# Mutating an antibody Fv against phenol hydroxylase

The binder covers a surface of phenol hydroxylase from Hyphomicrobiales made up of a helix, short strands and neighboring loops. Structures and changes in binding are all predicted here, not measured.

Target: MHHANYPHQFDKEQPSHAFSIPREGELAKLFQQAFPEGYFDETHKEWRIDWDHTQFPDQGQRIEAFATAHDLEVLHRY

Starting Fv: VH: QVQLQQSGPELVRPGVSVKISCKGSGYSFTNSQIHWVKQSHAESLEWIGVIYTRRRETNYNQKFKDKATMTVDISSSTAYLELARLTSEDSAIYYCARSSSYLFSMDYWGQGTLVTVSS VL: DIVMTQTPKFLLVSAGDKVTITCKASQSTRSAVTWYQQKPGQSPKLLIYYANYRAAGVPDRFTGSGYGTDFTFTISTVQAEDLAVYFCQQVGTEQPTFGGGTKVEIK

This is the structural model for those sequences.
């Protein structure tokens, strides 16, 4: 038995950031390049980055740079 | 020079409503979120809620969902908090604060608005 | 909701002393804890985010640490200007919650 591959991406135990970007397209490709640790949340139709400053100490800078470069609102997901 | 400028103090009777304003400047208003926080006394901060200014999505503290209404006017870069059916328990300083683009934390705060409910 | 238990409630210290404030979360917040300073008559000011990052312009004497449920905020050598109420806040859930605050006075 199998279903669509959508992990539980907004886990209450792990805060995250998200951008409202379509799953496909140039901006989605740029997101994946900037955030190899990111993933697409099929429920909210958003690209999500789970916060982990231990493994990714530069993550905050990358999030801010990406938001600024593309004039995007950063969403907070829990 | 991010700045959040709040409306002045309110002295009101029980049972009325008040609407507090918070004007943001020095940053892109629609790229940040606005939080509201109640301070009943020096050692008591309570989170009221957050509004995502571009999409107007709100998330309220359950305690305040029947008391507070958050709105925004994007054209004037202003957020609002309306408090309904005031009682003496609503007397407090109310702050607006923004969260930065990558923080869950409130990095800039308004000066606060004192609301006093007197009988 | 996650309860943030902040201790102590009050500290009276001398300039140059080390100040240690703790917050214990009722559930894991991983590293999503923030520390604020509120000086008399002022708005809260962000000092520490994500447990141990200093906000811009915050002096090195302010540090934070912790992961999961136990968080510590330290002022290594307190100065007269550090007289304030300090608050922790968890931001790891949809319902952020503050600790009860710690008033720091300098004798």
């Amino acid at each position: 038995m199998h279903h669509a591959n959508y992990p539980h991406q907004f886990d209450k135990e792990q805060p995250s950031h998200a951008f409202s970007i379509p799953r496909e397209g140039e901006l989605a490709k740029l997101f994946q390049q900037a955030f190899p640790e990111g993933y697409f949340d099929e429920t909210h139709k958003e690209w999500r980055i789970d916060w982990d400053h231990t493994q990714f100490p530069d993550q905050g800078q990358r999030i801010e740079a990406f938001a600024t470069a593309h004039d995007l609102e950063v969403l907070h997901r829990y | 020079q991010v700045q959040l400028q709040q409306s002045g103090p309110e002295l009101v009777r029980p049972g009325v409503s008040v609407k507090i304003s918070c004007k943001g400047s020095g940053y892109s208003f629609t790229n940040s979120q606005i939080h509201w926080v109640k301070q009943s006394h020096a050692e008591s901060l309570e989170w009221i809620g957050v509004i995502y200014t571009r999409r107007r999505e709100t998330n309220y503290n359950q305690k305040f969902k029947d008391k507070a209404t958050m709105t925004v006017d994007i054209s004037s870069s202003t957020a609002y908090l309306e408090l309904a059916r005031l009682t003496s328990e609503d007397s407090a300083i109310y702050y607006c604060a923004r969260s930065s683009s990558y923080l869950f934390s409130m990095d800039y705060w308004g000066q606060g608005t004192l609301v006093t409910v007197s009988s | 909701d996650i309860v943030m238990t902040q201790t102590p409630k009050f500290l009276l210290v001398s300039a140059g002393d080390k100040v240690t404030i703790t917050c214990k979360a009722s559930q894991s917040t991983r590293s999503a804890v923030t520390w604020y300073q509120q000086k008399p008559g002022q708005s809260p000011k962000l000092l520490i985010y994500y447990a141990n990052y200093r906000a811009a312009g915050v002096p090195d004497r302010f540090t934070g640490s912790g992961y999961g449920t136990d968080f510590t905020f330290t002022i290594s050598t307190v100065q007269a200007e550090d007289l304030a109420v300090y608050f922790c806040q968890q931001v790891g859930t949809e319902q952020p919650t503050f600790g009860g605050g710690t008033k720091v006075e300098i004798k």

Numbering is sequential along each chain, and VH and VL denote the binder. The starting design has no reliable modelled pose.

## VH Asn31 to Arg

Mutating VH Asn31 to Arg is predicted to enhance binding. A pose emerges in which this CDR-H1 arginine lies against target Ala67, Leu72 and Glu73 and forms a salt bridge with Asp71. Its length and positive charge plausibly suit this acidic patch, and it is carried forward.

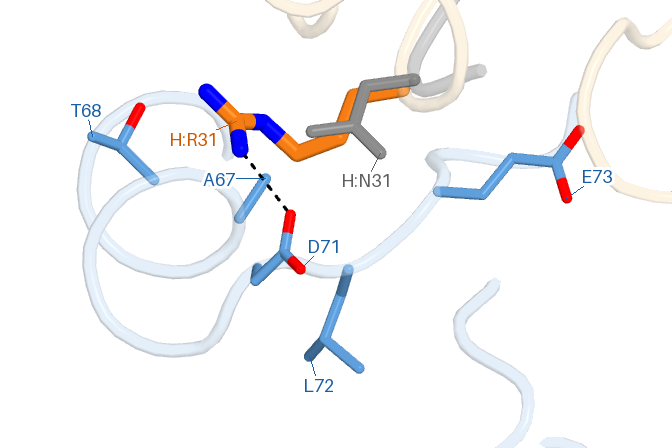
VH Asn31 to Arg near target Ala67, Asp71 and Glu73, with the old side chain gray, the new orange and target residues blue. Only one of the repeated predictions is pictured each time, with dashes for its possible hydrogen bonds; the text counts only contacts that most of the models share.

## VH Tyr52 to Ile and Tyr102 to Ala

Tyr52 to Ile with Tyr102 to Ala brings a large computed loss in affinity. VH Tyr52 rests on target Glu73 and Leu75 and hydrogen-bonds to the His76 backbone, while VH Tyr102 meets Gly60 and Glu64. Without both rings the pose becomes uncertain.

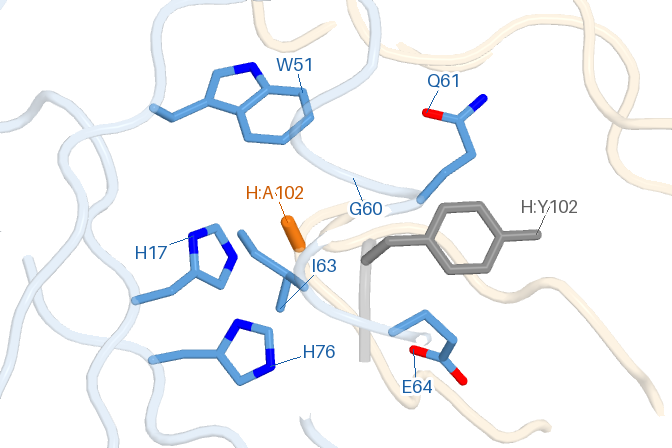
VH Tyr102 to Ala near target Gly60 and Glu64.

## VH Tyr52 to Leu and Arg54 to Lys

The binder with Tyr52 to Leu and Arg54 to Lys is predicted to fall far below the best design so far. No dependable pose remains. Leucine lacks tyrosine's hydroxyl, and lysine, though positive, may not reproduce arginine's salt bridge and backbone hydrogen bond to target Asp71.

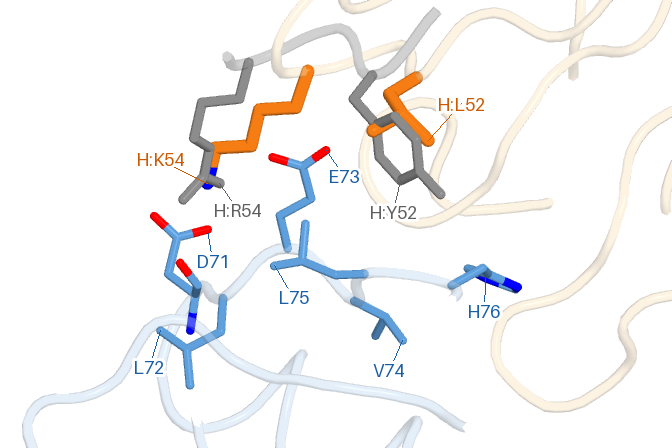
VH Arg54 to Lys and Tyr52 to Leu near target Asp71, Glu73 and His76.

## VH Tyr52 to Phe and VL Gly92 to Tyr

VH Tyr52 to Phe with VL Gly92 to Tyr is unfavorable for modelled binding, and the pose is unresolved. Phenylalanine keeps the ring but cannot hydrogen-bond to the target His76 backbone. The added bulk at Gly92, which only grazes target Glu13, Pro15 and Tyr78, could also be responsible.

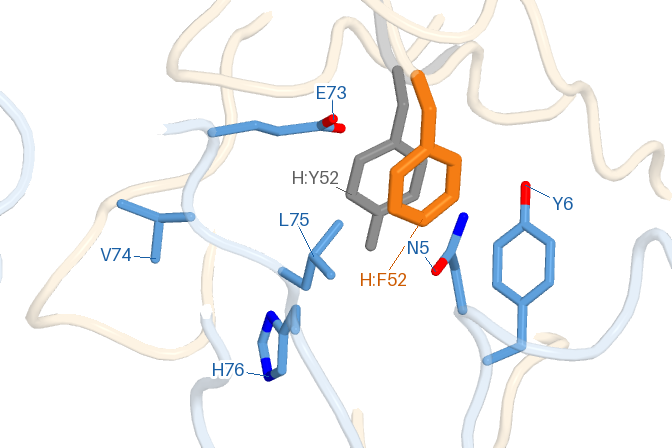
VH Tyr52 to Phe near target Leu75 and His76.

## VH Thr30 to Leu and Phe104 to Pro

Thr30 to Leu with Phe104 to Pro is expected to weaken binding. Either residue at VH 30 just brushes target Glu73. VH Phe104 spans target Pro15, Ser16, His17, His76 and Tyr78, whereas proline reaches only His76, making the lost ring the likelier cause.

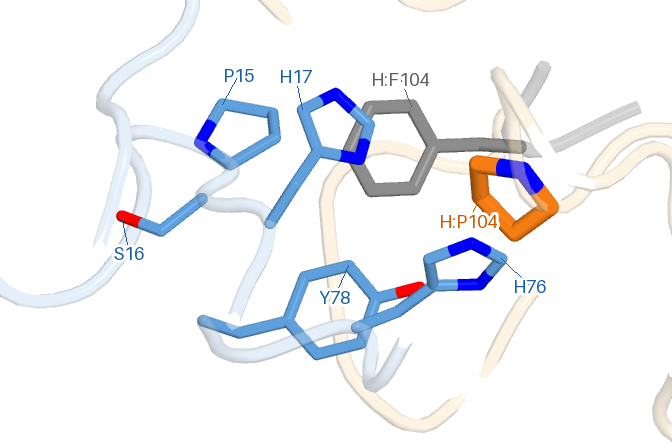
VH Phe104 to Pro near target Pro15, His17 and His76.

## VH Glu57 to Gly and VL Gly92 to Ser

The sequence containing VH Glu57 to Gly and VL Gly92 to Ser binds more loosely in the prediction, without a trustworthy pose. Losing the Glu57 salt bridge to target Arg77 may matter more than adding a small serine near Pro15.

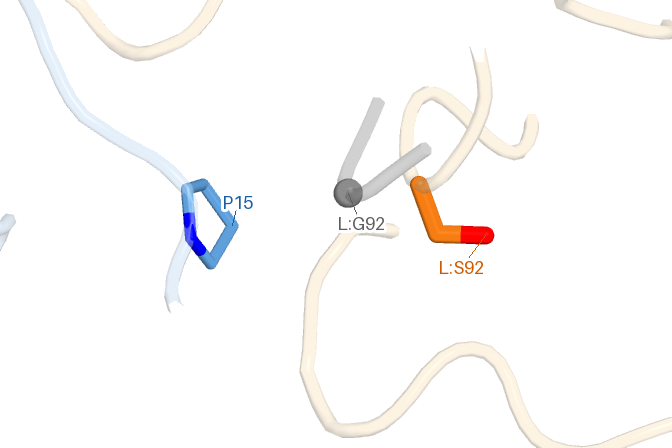
VL Gly92 to Ser near target Pro15.

## VH Arg31 to Gln

Arg31 to Gln is predicted to reduce binding. Glutamine hydrogen-bonds to the target Ala67 backbone but gives up arginine's packing and its Asp71 salt bridge. New CDR-H2 backbone bonds to target Glu73 apparently cannot compensate.

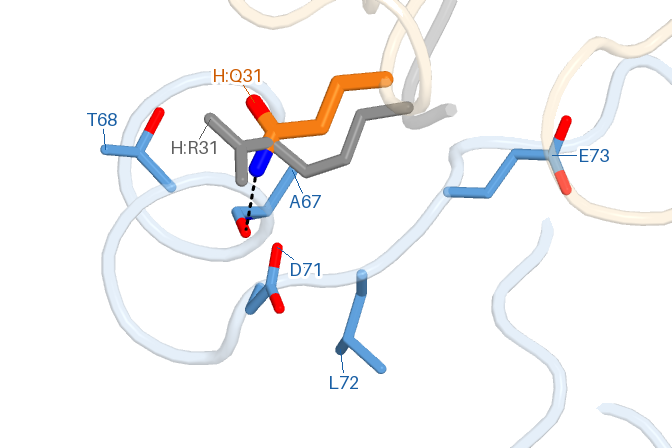
VH Arg31 to Gln near target Ala67 and Asp71.

## VH Thr30 to Ile and Glu57 to Leu, VL Ser31 to Arg and Glu94 to Asp

Together, these mutations cause a large predicted loss in affinity, and the Fv cannot be placed reliably. Leucine cannot pair with target Arg77, arginine may crowd Trp51 where serine fits, and the shorter aspartate may miss Tyr78. Thr30 has little contact to lose, but no effect is isolated.

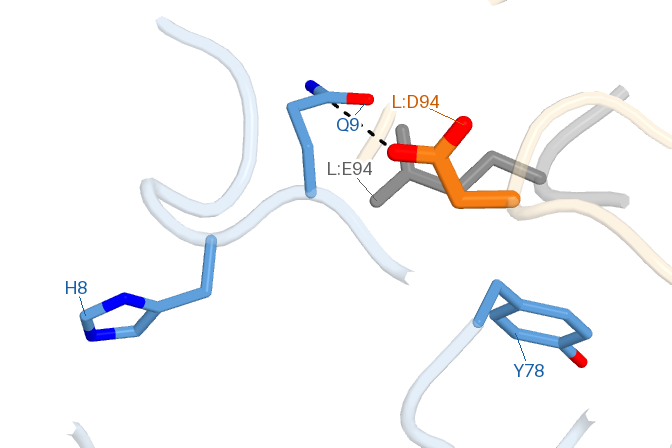
VL Glu94 to Asp near target Tyr78.

## VH Arg31 to Glu, Arg54 to Glu and Ser99 to Gly, VL Tyr53 to Trp

This variant is computed to trail the best design so far by a wide margin, with no settled pose. Glutamates replace both arginines paired with target Asp71, so repulsion is likely. Changes at VH Ser99, which skims target His76, and VL Tyr53, which touches His53, may contribute.

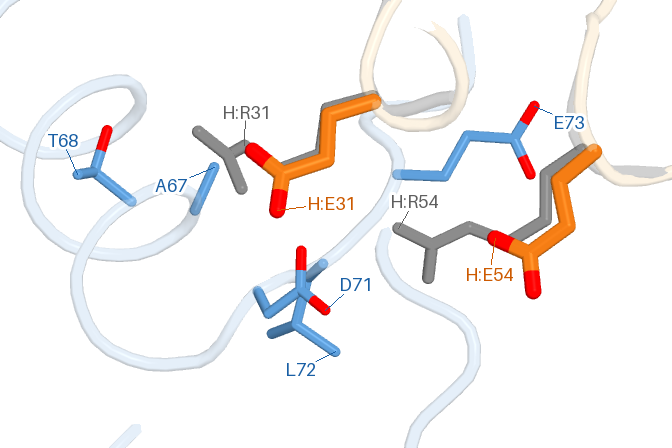
VH Arg31 to Glu and Arg54 to Glu, laid onto the earlier pose, near target Asp71 and Glu73.

## VH Thr30 to Ala and VL Gly92 to Arg

VH Thr30 to Ala with VL Gly92 to Arg is unfavorable for predicted binding. Alanine stays marginal, while arginine lies along target Glu13 and Pro15 and bonds to the Glu13 backbone. Elsewhere, VH Arg54 and Arg55 lose their packing and salt bridge, respectively, with target Glu73, perhaps outweighing that gain.

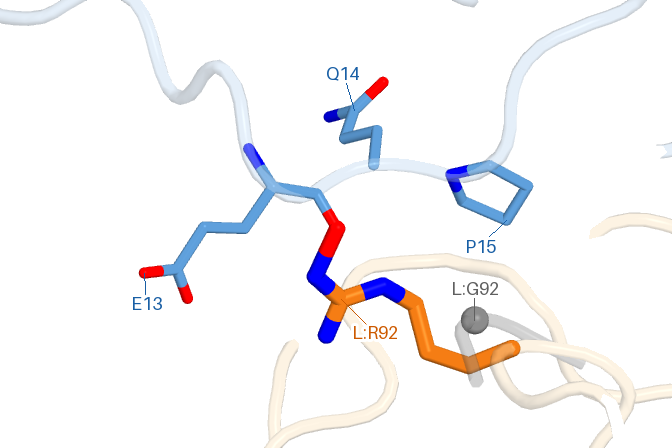
VL Gly92 to Arg near target Glu13 and Pro15.

## VH Arg54 to Val and Arg55 to Ile

Arg54 to Val with Arg55 to Ile is expected to weaken binding. The new side chains still touch target Glu73 and Leu75, but the salt bridges to Asp71 and Glu73 disappear, as does that of VH Arg31. Removing the like charge between Arg55 and target Arg77 seems insufficient recompense.

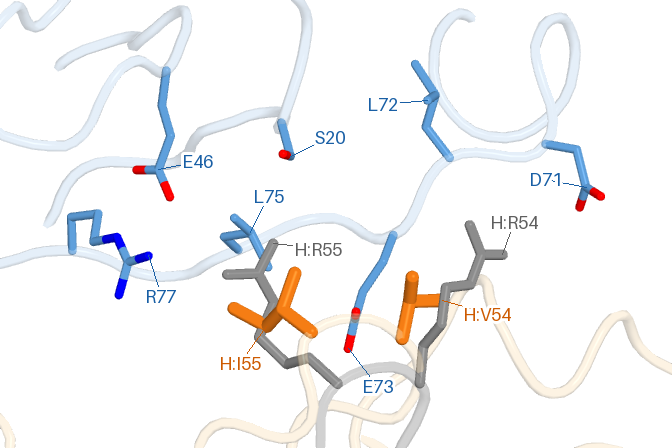
VH Arg54 to Val and Arg55 to Ile near target Asp71, Glu73 and Leu75.

## VH Thr53 to Tyr and Ser101 to Gln

With Thr53 to Tyr and Ser101 to Gln, modelled binding is looser. Tyrosine, like threonine, hardly reaches target Glu73. Glutamine trades serine's Val74 contact for Gly60 and hydrogen bonds to Glu64 and His17. The loss may reflect disturbed neighbors, since VH Arg55, Tyr102 and Phe104 all shed contacts.

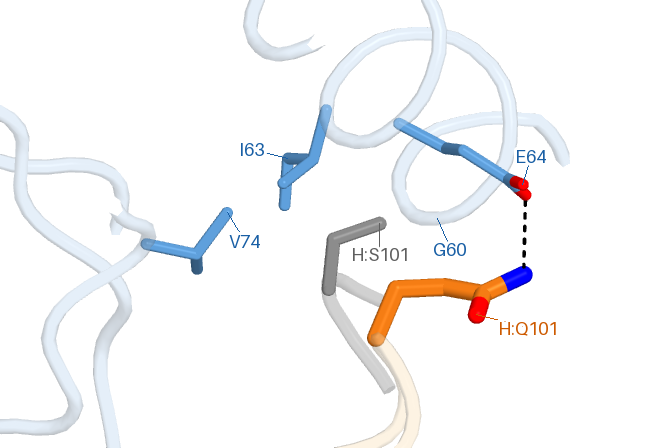
VH Ser101 to Gln near target Gly60, Glu64 and Val74.

## VH Leu103 to Ile

Leu103 to Ile makes essentially no difference to predicted binding and is not kept. A backbone hydrogen bond to target His76 gives way to a glancing contact, suggesting that the bond is dispensable.

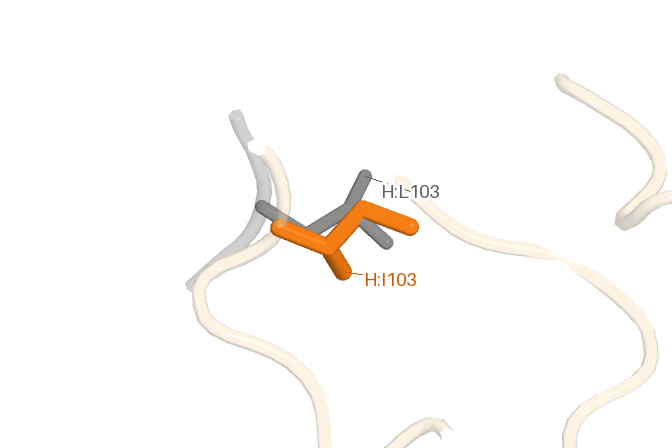
VH Leu103 to Ile, with no target residue close enough to be drawn.

## VH Ser99 to Leu and VL Gly92 to Phe

VH Ser99 to Leu with VL Gly92 to Phe yields a large computed gain in affinity, and both are carried forward. Where the small residues made scant contact, leucine now presses against target His76 and phenylalanine covers Glu13, Gln14 and Pro15. VH Gln33 also gains a hydrogen bond to His76. Nonpolar bulk probably fills empty space, though neither mutation is tested alone.

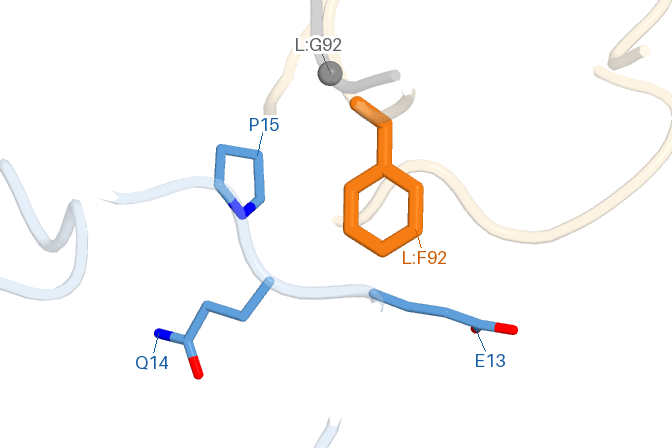
VL Gly92 to Phe near target Glu13, Gln14 and Pro15.

## VL Tyr53 to Phe

The binder with Tyr53 to Phe roughly matches the best design so far in predicted binding and is set aside. Either ring rests against target His53, so the hydroxyl appears unnecessary.

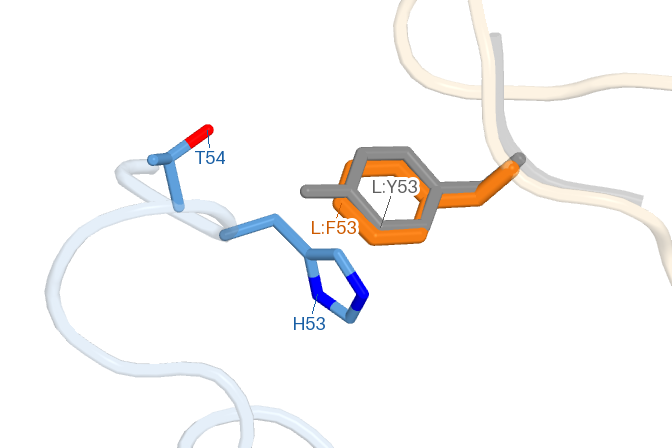
VL Tyr53 to Phe near target His53 and Thr54.

## VH Tyr102 to Trp

Tyr102 to Trp is about neutral for modelled binding and is not retained. Tyrosine here contacts target His17, Trp51, His53, Gln59, Gly60 and Ile63. Tryptophan keeps Gly60 and makes a backbone hydrogen bond to Trp51. The sparser contacts do not explain the tie.

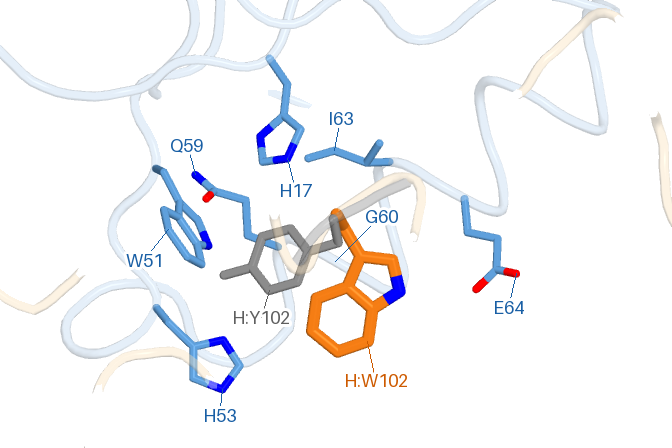
VH Tyr102 to Trp near target Trp51, His53 and Gly60.

## VH Tyr102 to Trp, VL Asn52 to Ser, Tyr53 to Phe and Pro96 to Lys

This combination is expected to strengthen binding, and all its mutations are kept. VH Trp102 now meets target His53, Gly60 and Glu64, while VL Phe53 preserves the His53 contact. Neither residue at VL 52 steadily touches the target. VL Lys96 adds a hydrogen bond to target Tyr78 that proline lacked. Since each aromatic swap is neutral alone, lysine is a plausible contributor, but this round does not isolate it.

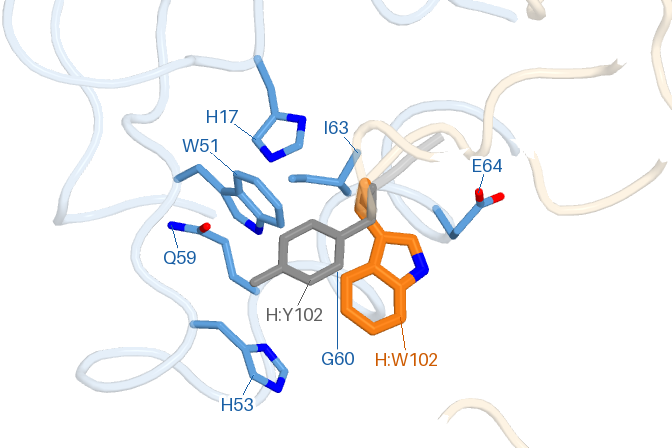
VH Tyr102 to Trp near target Trp51, His53, Gly60 and Glu64.

## What the target wants from a binder

The best design overall carries VH Arg31, Leu99 and Trp102 with VL Ser52, Phe53, Phe92 and Lys96. It is predicted to bind far better than the start, with a confidently modelled interface.

Final Fv: VH: QVQLQQSGPELVRPGVSVKISCKGSGYSFTRSQIHWVKQSHAESLEWIGVIYTRRRETNYNQKFKDKATMTVDISSSTAYLELARLTSEDSAIYYCARLSSWLFSMDYWGQGTLVTVSS VL: DIVMTQTPKFLLVSAGDKVTITCKASQSTRSAVTWYQQKPGQSPKLLIYYASFRAAGVPDRFTGSGYGTDFTFTISTVQAEDLAVYFCQQVFTEQKTFGGGTKVEIK

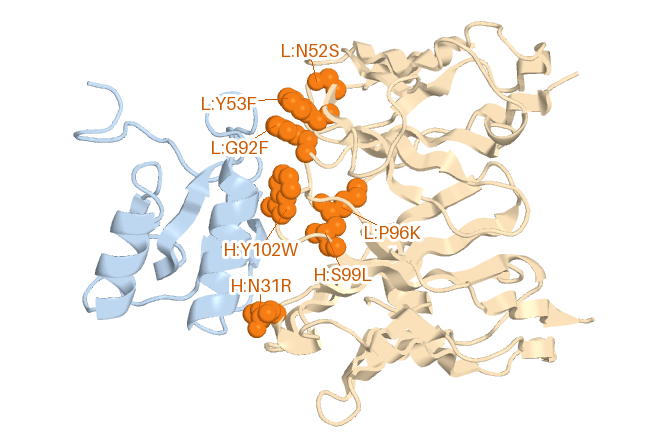
The final complex, with the target pale blue, the binder pale orange and side chains that differ from the start as orange spheres.

The predictions favor arginines at VH 31, 54 and 55 against target Asp71 and Glu73, and glutamate at VH 57 opposite Arg77. Around target His76, they favor VH Tyr52 with its hydroxyl, a nonpolar Leu99 and the broad ring of Phe104. VL Phe92 suits target Gln14 and Pro15, and VL Lys96 offers Tyr78 a hydrogen bond. VH 102 accepts tyrosine or tryptophan, and VL 53 tyrosine or phenylalanine.

They disfavor neutral or acidic replacements for those arginines, removal of the charge at VH 57, and loss of VH Tyr52 or the CDR-H3 rings. Extra contacts seem unhelpful when existing salt bridges are lost. Apart from VH 31 and the tolerated swaps, these preferences are inferred from mutations made in combination.